Client: What surface does this antibody Fv cover on its target, a carrier domain-containing protein from a Planctomycetota bacterium?

The target sequence: MVDRKKIWDGVAEYLVGETDLDKSISEISDSTDIKKDLEFDSLQLATMVLDLEEDYEIDIADEITSLVTVGDVVDLIVKLKEDS

The starting Fv: VH: QVQLVQSGAEVKKPGSSVKVSCKASGGSKSFRLIGWVRQAPGQGLEWVGSVLEKRDIPNYARKFQGRVTITADKSSNIAYMELTSLRFEDTAVYYCARHGNVTASDDDDSSEDSQLVWGQGTTVTVSS VL: QSALTQPPSASGSPGQSVTISCTGTYNDNGIYLGMSWYQQHAGKVPKLMIFEVNKRPSGVPDRFSGSKSGNTASLTVSGLQAEDEADYYCSSLAVRPITYVFGGGTKLTVL

Predicted structure:
Amino acid sequence: MVDRKKIWDGVAEYLVGETDLDKSISEISDSTDIKKDLEFDSLQLATMVLDLEEDYEIDIADEITSLVTVGDVVDLIVKLKEDS
Amino acid sequence: QVQLVQSGAEVKKPGSSVKVSCKASGGSKSFRLIGWVRQAPGQGLEWVGSVLEKRDIPNYARKFQGRVTITADKSSNIAYMELTSLRFEDTAVYYCARHGNVTASDDDDSSEDSQLVWGQGTTVTVSS
Amino acid sequence: QSALTQPPSASGSPGQSVTISCTGTYNDNGIYLGMSWYQQHAGKVPKLMIFEVNKRPSGVPDRFSGSKSGNTASLTVSGLQAEDEADYYCSSLAVRPITYVFGGGTKLTVL
């Protein structure tokens, strides 16, 4: 059984650590926009994708342009872990 | 506004090594990539390699594999490219380039994804 | 990794418009982010003219514009001036592995 909350916590912690903004995890939700709200640029997005692929042993780089919100990222990871 | 200042010109003998430095200042992004691009006289831009500063993971073009080492020191904001076993054909201008922020000129204040910001270049001449 | 292909030269008369193309190969299924154009005068450092396909950095004249259709990006220089004579390079960020790729360059001549 894939634990969505555990994956969400890991992704949120990653994003808070990578943004240059002074954000806490309590300010992050599924609807948080990674580029708009966290001000990620292309390099940060590419690096996030590769870090998450390594951490979760998944292949998501082809979906990079569809990963708009925190919820999008978490949902994709959950889906891929459930399918494996 | 990222600004990059490189070390001065070098004249080297074949078989020796050169180490070029690149000091970054300014900019608000903590996540950075430092790359090195060279340009031989009359030639185009040639990617040498890069390092992701946070992960300290280099990536080198195949042509330079085994002869180049690219490093970055986050505490000093200085990156280095060392090229060993120098040959006459290594004579070129070597540019450092960093992923940095650029402000678009339109009124929407879209401080969008920046691209490479370039240092002034370091001329390396390999001569006997 | 894919190559970015540019024409080796382009030309136009003062006041005209010129378009320079930059085409990627088919073996890269969209794992490239952005598209930038750099201007380089002889003996000078490259200068960013366009980023994210169609955006201009502060201080770049609006006669420089960019677009993309499919795997081909284009730089258009309108109202050509003598100072536009330079080499122009396209570039993109590859994701796997993370690296920048460059086109071979286009020498723009103002006649």

Consultant: It covers a mostly helical patch comprising Ser42, Leu43, Ala46, Thr47, Leu50 and Ile64, along with acidic residues such as Glu18, Asp41, Asp51, Glu53 and Asp59. All structures and outcomes here come from computation, not measurement. Binder residues carry HC or LC for the heavy or light chain, and unprefixed residues belong to the target. Numbering is sequential along each chain.

Client: How does HC Ser30→Glu + HC Arg32→Lys + LC Leu33→Asn compare with the start?

Consultant: It is predicted to bind more weakly. LC Leu33 rests against Ser42 and Ile64, whereas asparagine finds no lasting contact, although LC Tyr32 now reaches Ile64. HC Glu30 only grazes Asp20, HC Lys32 brushes Leu43 as the arginine does, and HC Lys54 stops packing against Glu18. Losing the leucine may matter, but this mutant cannot separate the substitutions. The start remains the parent sequence, meaning the best design so far.

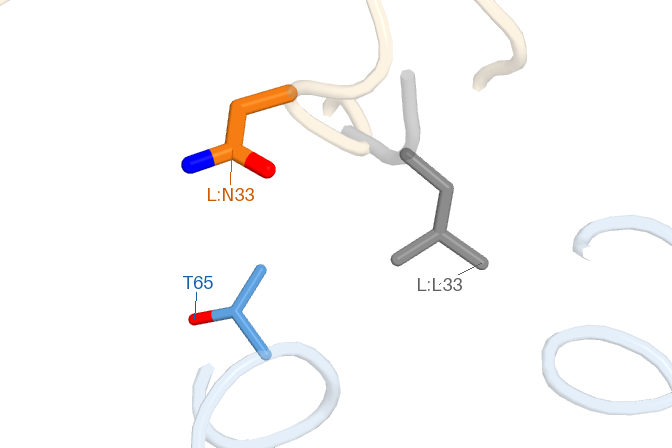
LC Leu33→Asn near Thr65, with the old binder overlaid on the new pose, the old side chain gray, the new one orange and the target blue. In every panel, a dashed line is a polar contact in that particular model; a bond that most other predictions lack is treated as absent in the text.

Client: Does LC Arg96→Lys strengthen the hold on the target?

Consultant: No, predicted binding stays roughly where it is. Lysine preserves the CDR-L3 salt bridges to Glu53 and Asp59 and adds packing against Leu50 and Ala61. Either positive residue seems to serve, and the parent sequence is unchanged.

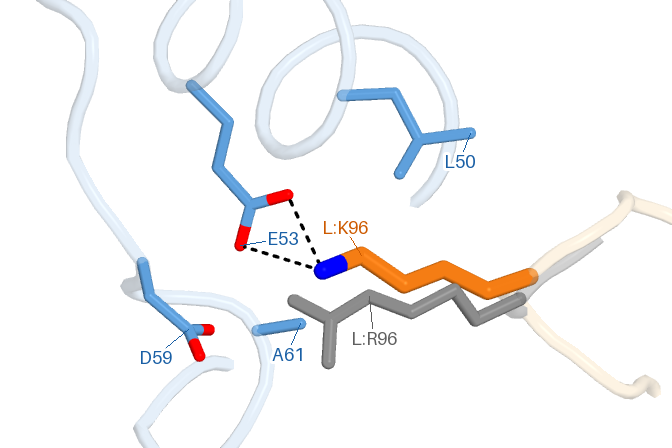
LC Arg96→Lys with Leu50, Glu53, Asp59 and Ala61.

Client: What is the impact of HC Leu52→Pro?

Consultant: Computed binding strength increases, so this becomes the parent sequence. The CDR-H2 leucine only skims Leu43 and Thr47, and proline has no stable contact, so the contacts do not explain the gain. Proline restricts the backbone and might favor a useful loop shape.

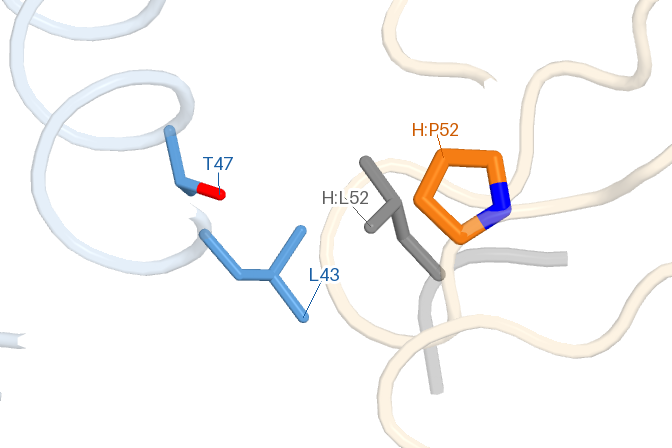
HC Leu52→Pro with Leu43 and Thr47.

Client: How does HC Lys54→Tyr + LC Val95→Ile + LC Arg96→Ile compare with that parent sequence?

Consultant: It is predicted to bind far more weakly and is dropped. HC Tyr54 keeps contact with Thr47 and packs against and hydrogen-bonds to Asp51, but gives up the Glu18 salt bridge. LC Ile96 trades the Glu53 and Asp59 bridges for Ala61 packing, while LC Ile95 extends from Ala46 to Ala61 and Ile64. Elsewhere, HC Arg55 leaves Leu50 and LC Ile31 leaves Ala61. The new packing probably cannot repay the lost charge pairs, though no single substitution can be blamed.

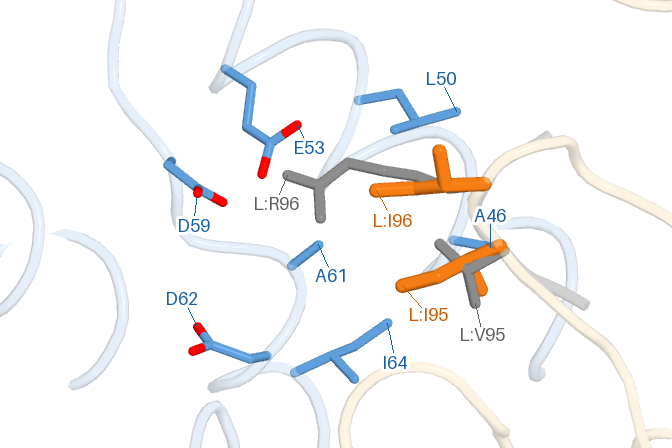
LC Val95→Ile + LC Arg96→Ile with Ala46, Glu53, Asp59, Ala61 and Ile64.

Client: Does HC Arg55→His + HC Asn101→Lys + LC Arg96→Lys strengthen binding?

Consultant: Yes, it strengthens predicted binding, and all three substitutions carry forward. In CDR-H3, HC Asn101 hardly reaches Asp41, but lysine forms salt bridges with Asp20 and Asp41 and hydrogen bonds with Gln44 and the Glu39 backbone. HC His55 has only a hydrogen bond to Asp51, replacing bridges to Asp51 and Glu54 and packing against Thr47 and Leu50. LC Lys96 retains its bridges and adds Leu50.

Meanwhile, HC Arg32 shifts from Asp41 to Asp20, Gln44 and the Glu18 backbone, and HC Asp113 loses packing against Asp41 and Ser42. Since LC Arg96→Lys alone is neutral in the starting background, the heavy chain changes are the likelier cause, but neither is tested alone.

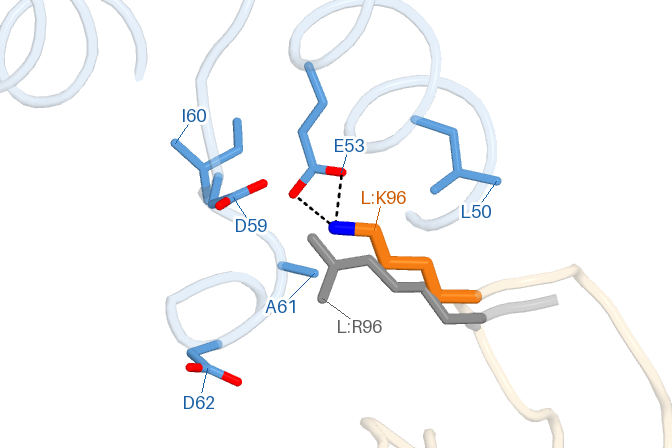
LC Arg96→Lys with Leu50, Glu53 and Asp59 through Asp62.

Client: What does LC Lys96→Met do to binding strength?

Consultant: Modelled binding strength decreases, so lysine stays. Methionine lies against Ala61 and loses Leu50 and the bridges to Glu53 and Asp59. It is similarly long and flexible but uncharged, which suggests that the charge matters.

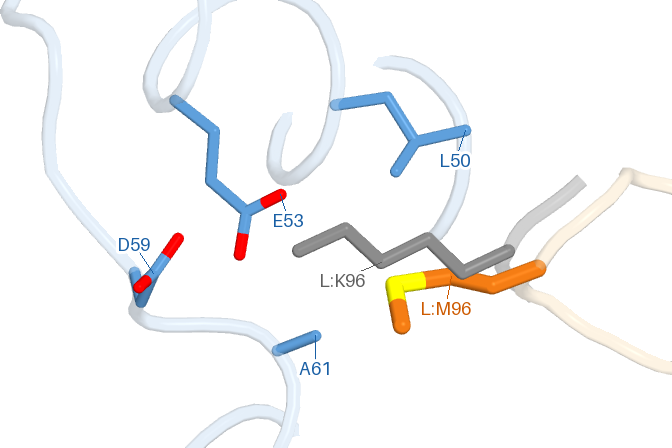
LC Lys96→Met with Leu50, Glu53, Asp59 and Ala61.

Client: Describe how the LC Val95→Glu mutant binds.

Consultant: It is expected to bind much more weakly than the parent sequence. Glutamate keeps valine's contact with Ala46 and adds Ala61, while LC Ile98 comes away from Leu43. A carboxylate is probably costly against this nonpolar patch, where it must shed water without a positive partner on the target. Valine stays.

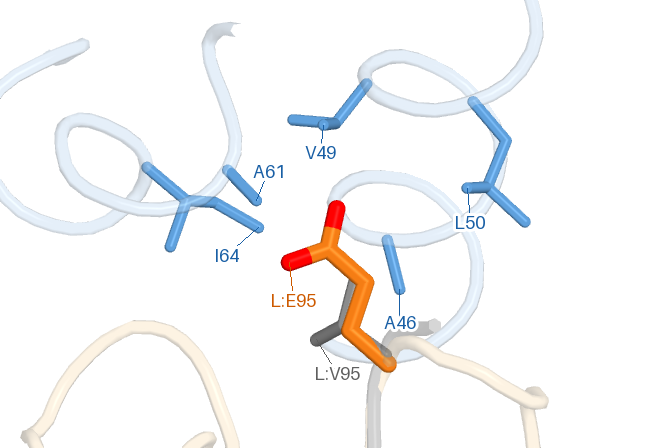
LC Val95→Glu with Ala46, Val49, Leu50, Ala61 and Ile64.

Client: Does HC Arg32→Ala tighten the hold?

Consultant: No, predicted binding gets weaker. This CDR-H1 arginine pairs with Glu18 and Asp20, hydrogen-bonds to the Glu18 backbone and leans on Gln44. Alanine merely grazes Leu43. Losing that polar network is the likely cost, and arginine is kept.

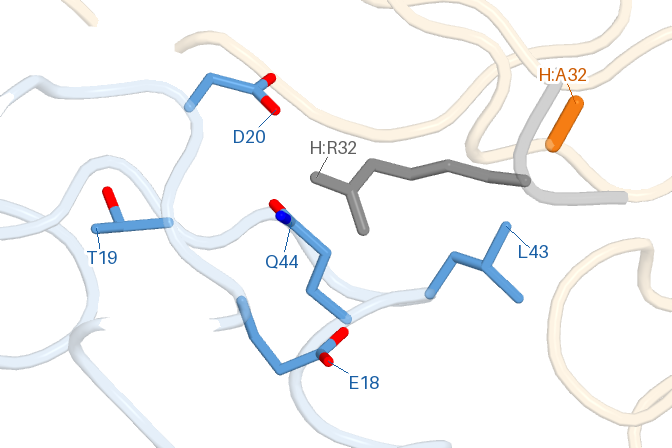
HC Arg32→Ala with Glu18, Asp20, Leu43 and Gln44.

Client: What effect does LC Leu33→Ala have?

Consultant: Computed binding strength falls, so leucine remains. From CDR-L1 it covers Ser42 and Ile64, while alanine scarcely reaches Ser42. This single substitution suggests that nonpolar bulk is useful here, consistent with the earlier mutant containing asparagine.

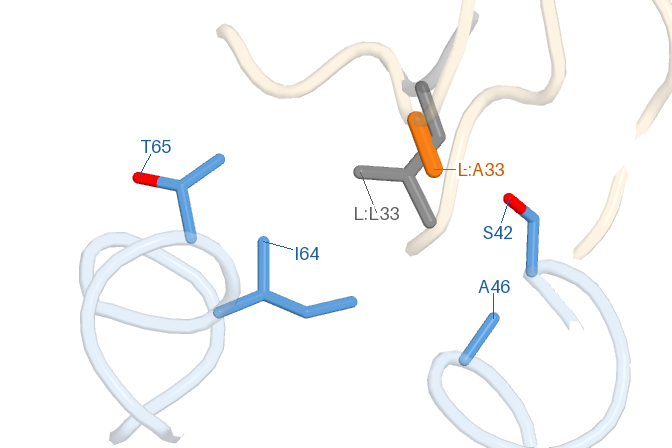
LC Leu33→Ala with Ser42, Ala46, Ile64 and Thr65.

Client: How does HC Ser114→His compare?

Consultant: It is predicted to bind about as well as the parent sequence and is not adopted. Both CDR-H3 side chains sit against Asp41, and histidine adds hydrogen bonds to Asp41 and Gln44. These may simply replace bonds to water, leaving little net gain.

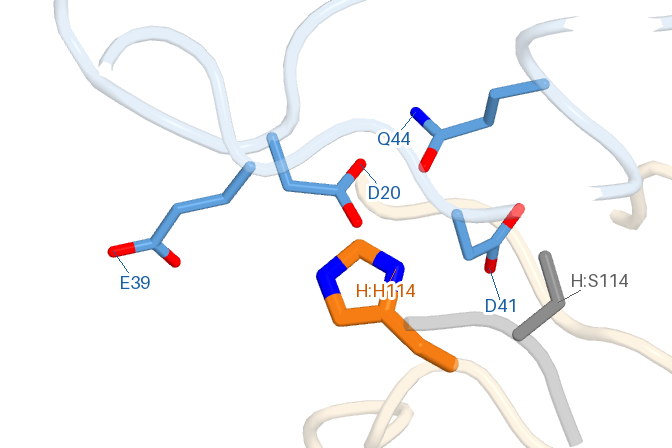
HC Ser114→His with Asp20, Glu39, Asp41 and Gln44, the old binder overlaid on the new pose.

Client: Does HC Arg32→His strengthen binding?

Consultant: No, modelled binding weakens, and arginine stays. Like alanine, histidine only brushes Leu43 and loses Glu18, Asp20 and Gln44. The HC His99 hydrogen bond to Asp41 and the LC Ile98 contact with Leu43 also disappear. Being shorter and mostly neutral, histidine apparently lacks the reach and charge this site favors.

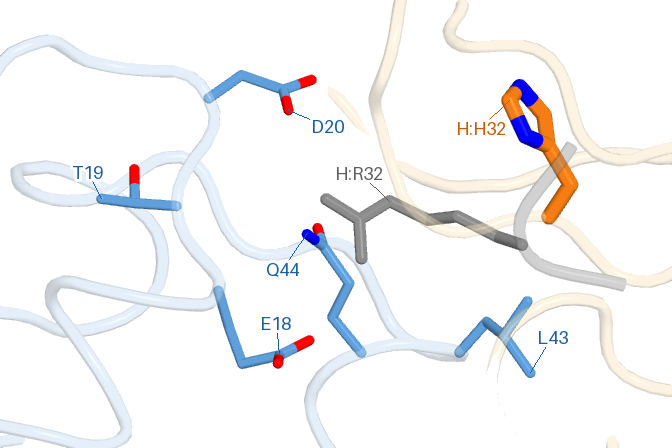
HC Arg32→His with Glu18, Asp20, Leu43 and Gln44.

Client: What is the impact of LC Lys96→Pro?

Consultant: Predicted binding strength decreases, so lysine is retained. Proline touches Ala61 in place of Leu50, Glu53 and Asp59. LC Ile31 also moves from Ala61 to Ile64, and LC Leu33 loses Ser42. Backbone strain could contribute, but the missing salt bridges are the explanation it shares with methionine.

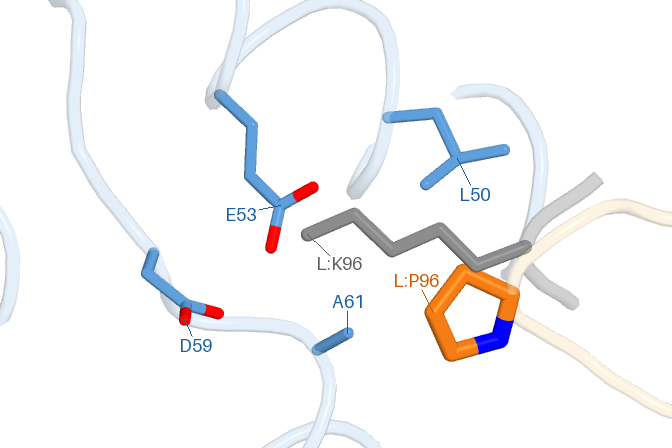
LC Lys96→Pro with Leu50, Glu53, Asp59 and Ala61.

Client: How does the LC Ala94→Lys mutant bind?

Consultant: It is predicted to bind more tightly and becomes the parent sequence. Neither residue at this CDR-L3 position makes a persistent target contact, so direct contacts offer no explanation. Longer-range attraction to the acidic target is one possibility.

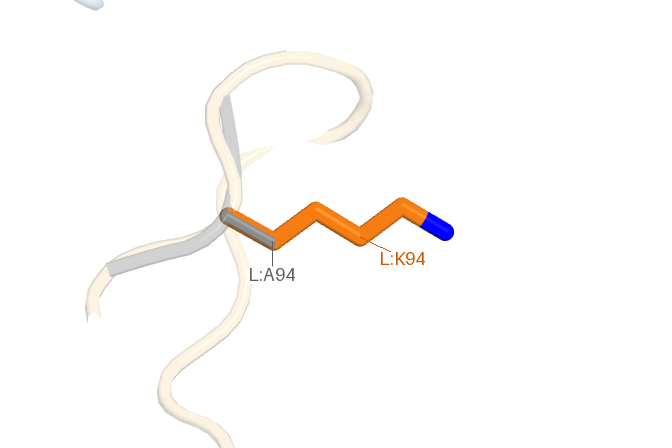
LC Ala94→Lys, with no target residue near enough to draw.

Client: Does HC Val102→Lys improve the hold?

Consultant: No, computed binding stays about level, and valine is kept. Unlike valine, which has no regular partner, lysine engages Asp20 and Glu39, forming a salt bridge with the latter. HC Arg32, LC Gly34 and LC Glu52 gain contacts too. However, neighboring HC Lys101 loses its bridges to Asp20 and Asp41 and its bond to the Glu39 backbone, so gains and losses may cancel.

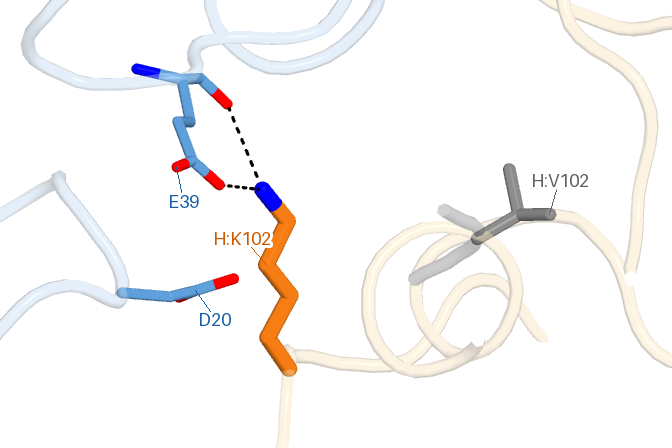
HC Val102→Lys with Asp20 and Glu39, the old binder overlaid on the new pose.

Client: How does HC Leu33→Val affect binding strength?

Consultant: Predicted strength drops, so leucine stays. Valine still meets Leu43, but HC Arg32 loses its links to Glu18, and HC Lys101 its bridge to Asp41. The shorter, beta-branched side chain may seat CDR-H1 differently and disturb those polar contacts.

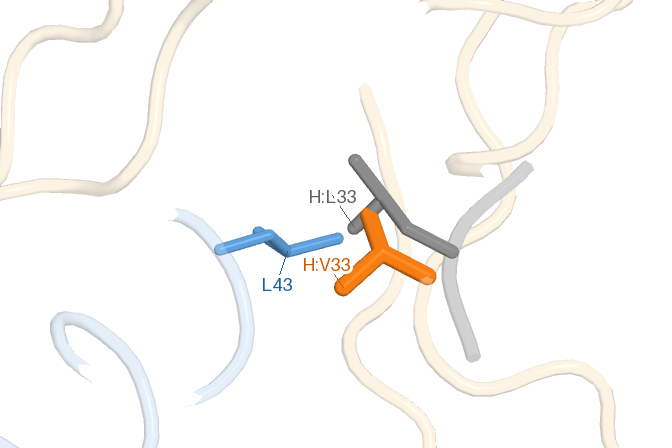
HC Leu33→Val with Leu43.

Client: How does HC Leu33→Gln compare with the parent sequence?

Consultant: It is expected to bind far more weakly and is discarded. Glutamine also contacts Leu43, yet HC His99 loses its bond to Asp41, and HC Lys101 its bridges to Asp20 and Asp41. A polar amide probably suits Leu43 poorly. Together with valine, this suggests that both shape and hydrophobicity count.

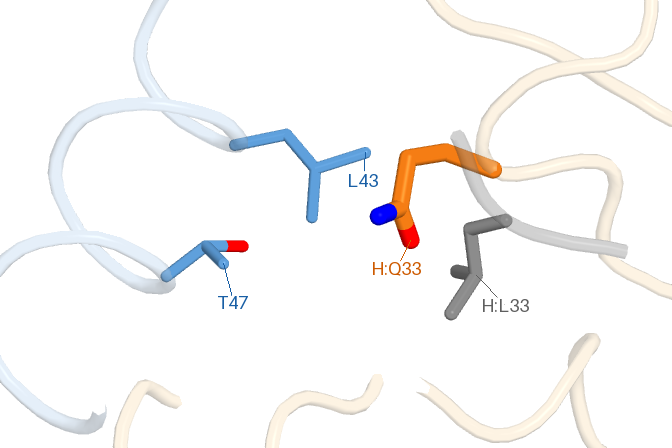
HC Leu33→Gln with Leu43 and Thr47.

Client: Does HC Ile57→Lys strengthen binding?

Consultant: No, predicted binding is essentially unchanged, and isoleucine stays. This CDR-H2 position goes from no lasting contact to a salt bridge with Glu54, and HC His99 gains packing against Asp41. The bridge may only just repay the cost of dehydrating and ordering a flexible lysine.

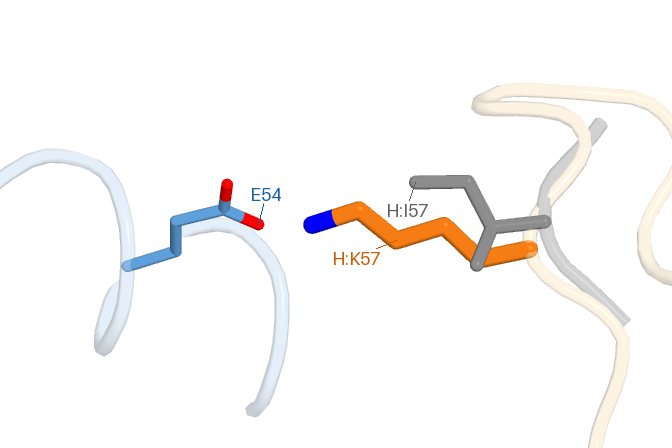
HC Ile57→Lys with Glu54.

Client: Which design is best overall?

Consultant: It carries HC Leu52→Pro + HC Arg55→His + HC Asn101→Lys + LC Ala94→Lys + LC Arg96→Lys. It is predicted to bind far better than the start, with a confidently modelled interface.

Its sequence: VH: QVQLVQSGAEVKKPGSSVKVSCKASGGSKSFRLIGWVRQAPGQGLEWVGSVPEKHDIPNYARKFQGRVTITADKSSNIAYMELTSLRFEDTAVYYCARHGKVTASDDDDSSEDSQLVWGQGTTVTVSS VL: QSALTQPPSASGSPGQSVTISCTGTYNDNGIYLGMSWYQQHAGKVPKLMIFEVNKRPSGVPDRFSGSKSGNTASLTVSGLQAEDEADYYCSSLKVKPITYVFGGGTKLTVL

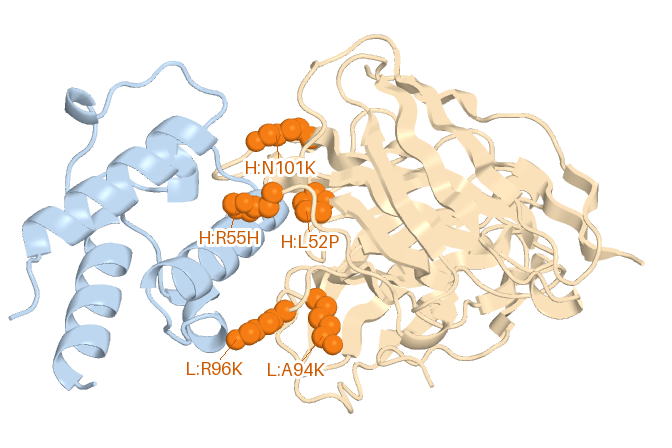
The whole final complex, with the target pale blue, the binder pale orange and side chains that differ from the start as orange spheres.

Client: What does this target want from a binder?

Consultant: The predictions favor well-fitted nonpolar side chains on its helical patch: HC Leu33 against Leu43, LC Leu33 against Ser42 and Ile64, and LC Val95 against Ala46 and Ile64. LC Ile98 also spans this patch, while HC His99 and HC Asp113 hydrogen-bond to Asp41 and Ser42 respectively, though these three are untested.

Around it, they favor long, positive side chains: HC Arg32 at Glu18 and Asp20, and lysine or arginine at LC 96 for Glu53 and Asp59. HC Lys101 at Asp20 and Asp41 and HC Lys54 at Glu18 and Asp51 fit that pattern, with support only from combined substitutions. HC Pro52 and LC Lys94 are favored without steady contact.

The predictions discourage shrinking either position 33 leucine, placing polar or acidic groups against the nonpolar patch, and removing the charge at HC 32 or LC 96. Extra hydrogen bonds or salt bridges do not reliably improve predicted binding, so judge each by what it displaces as well as what it adds.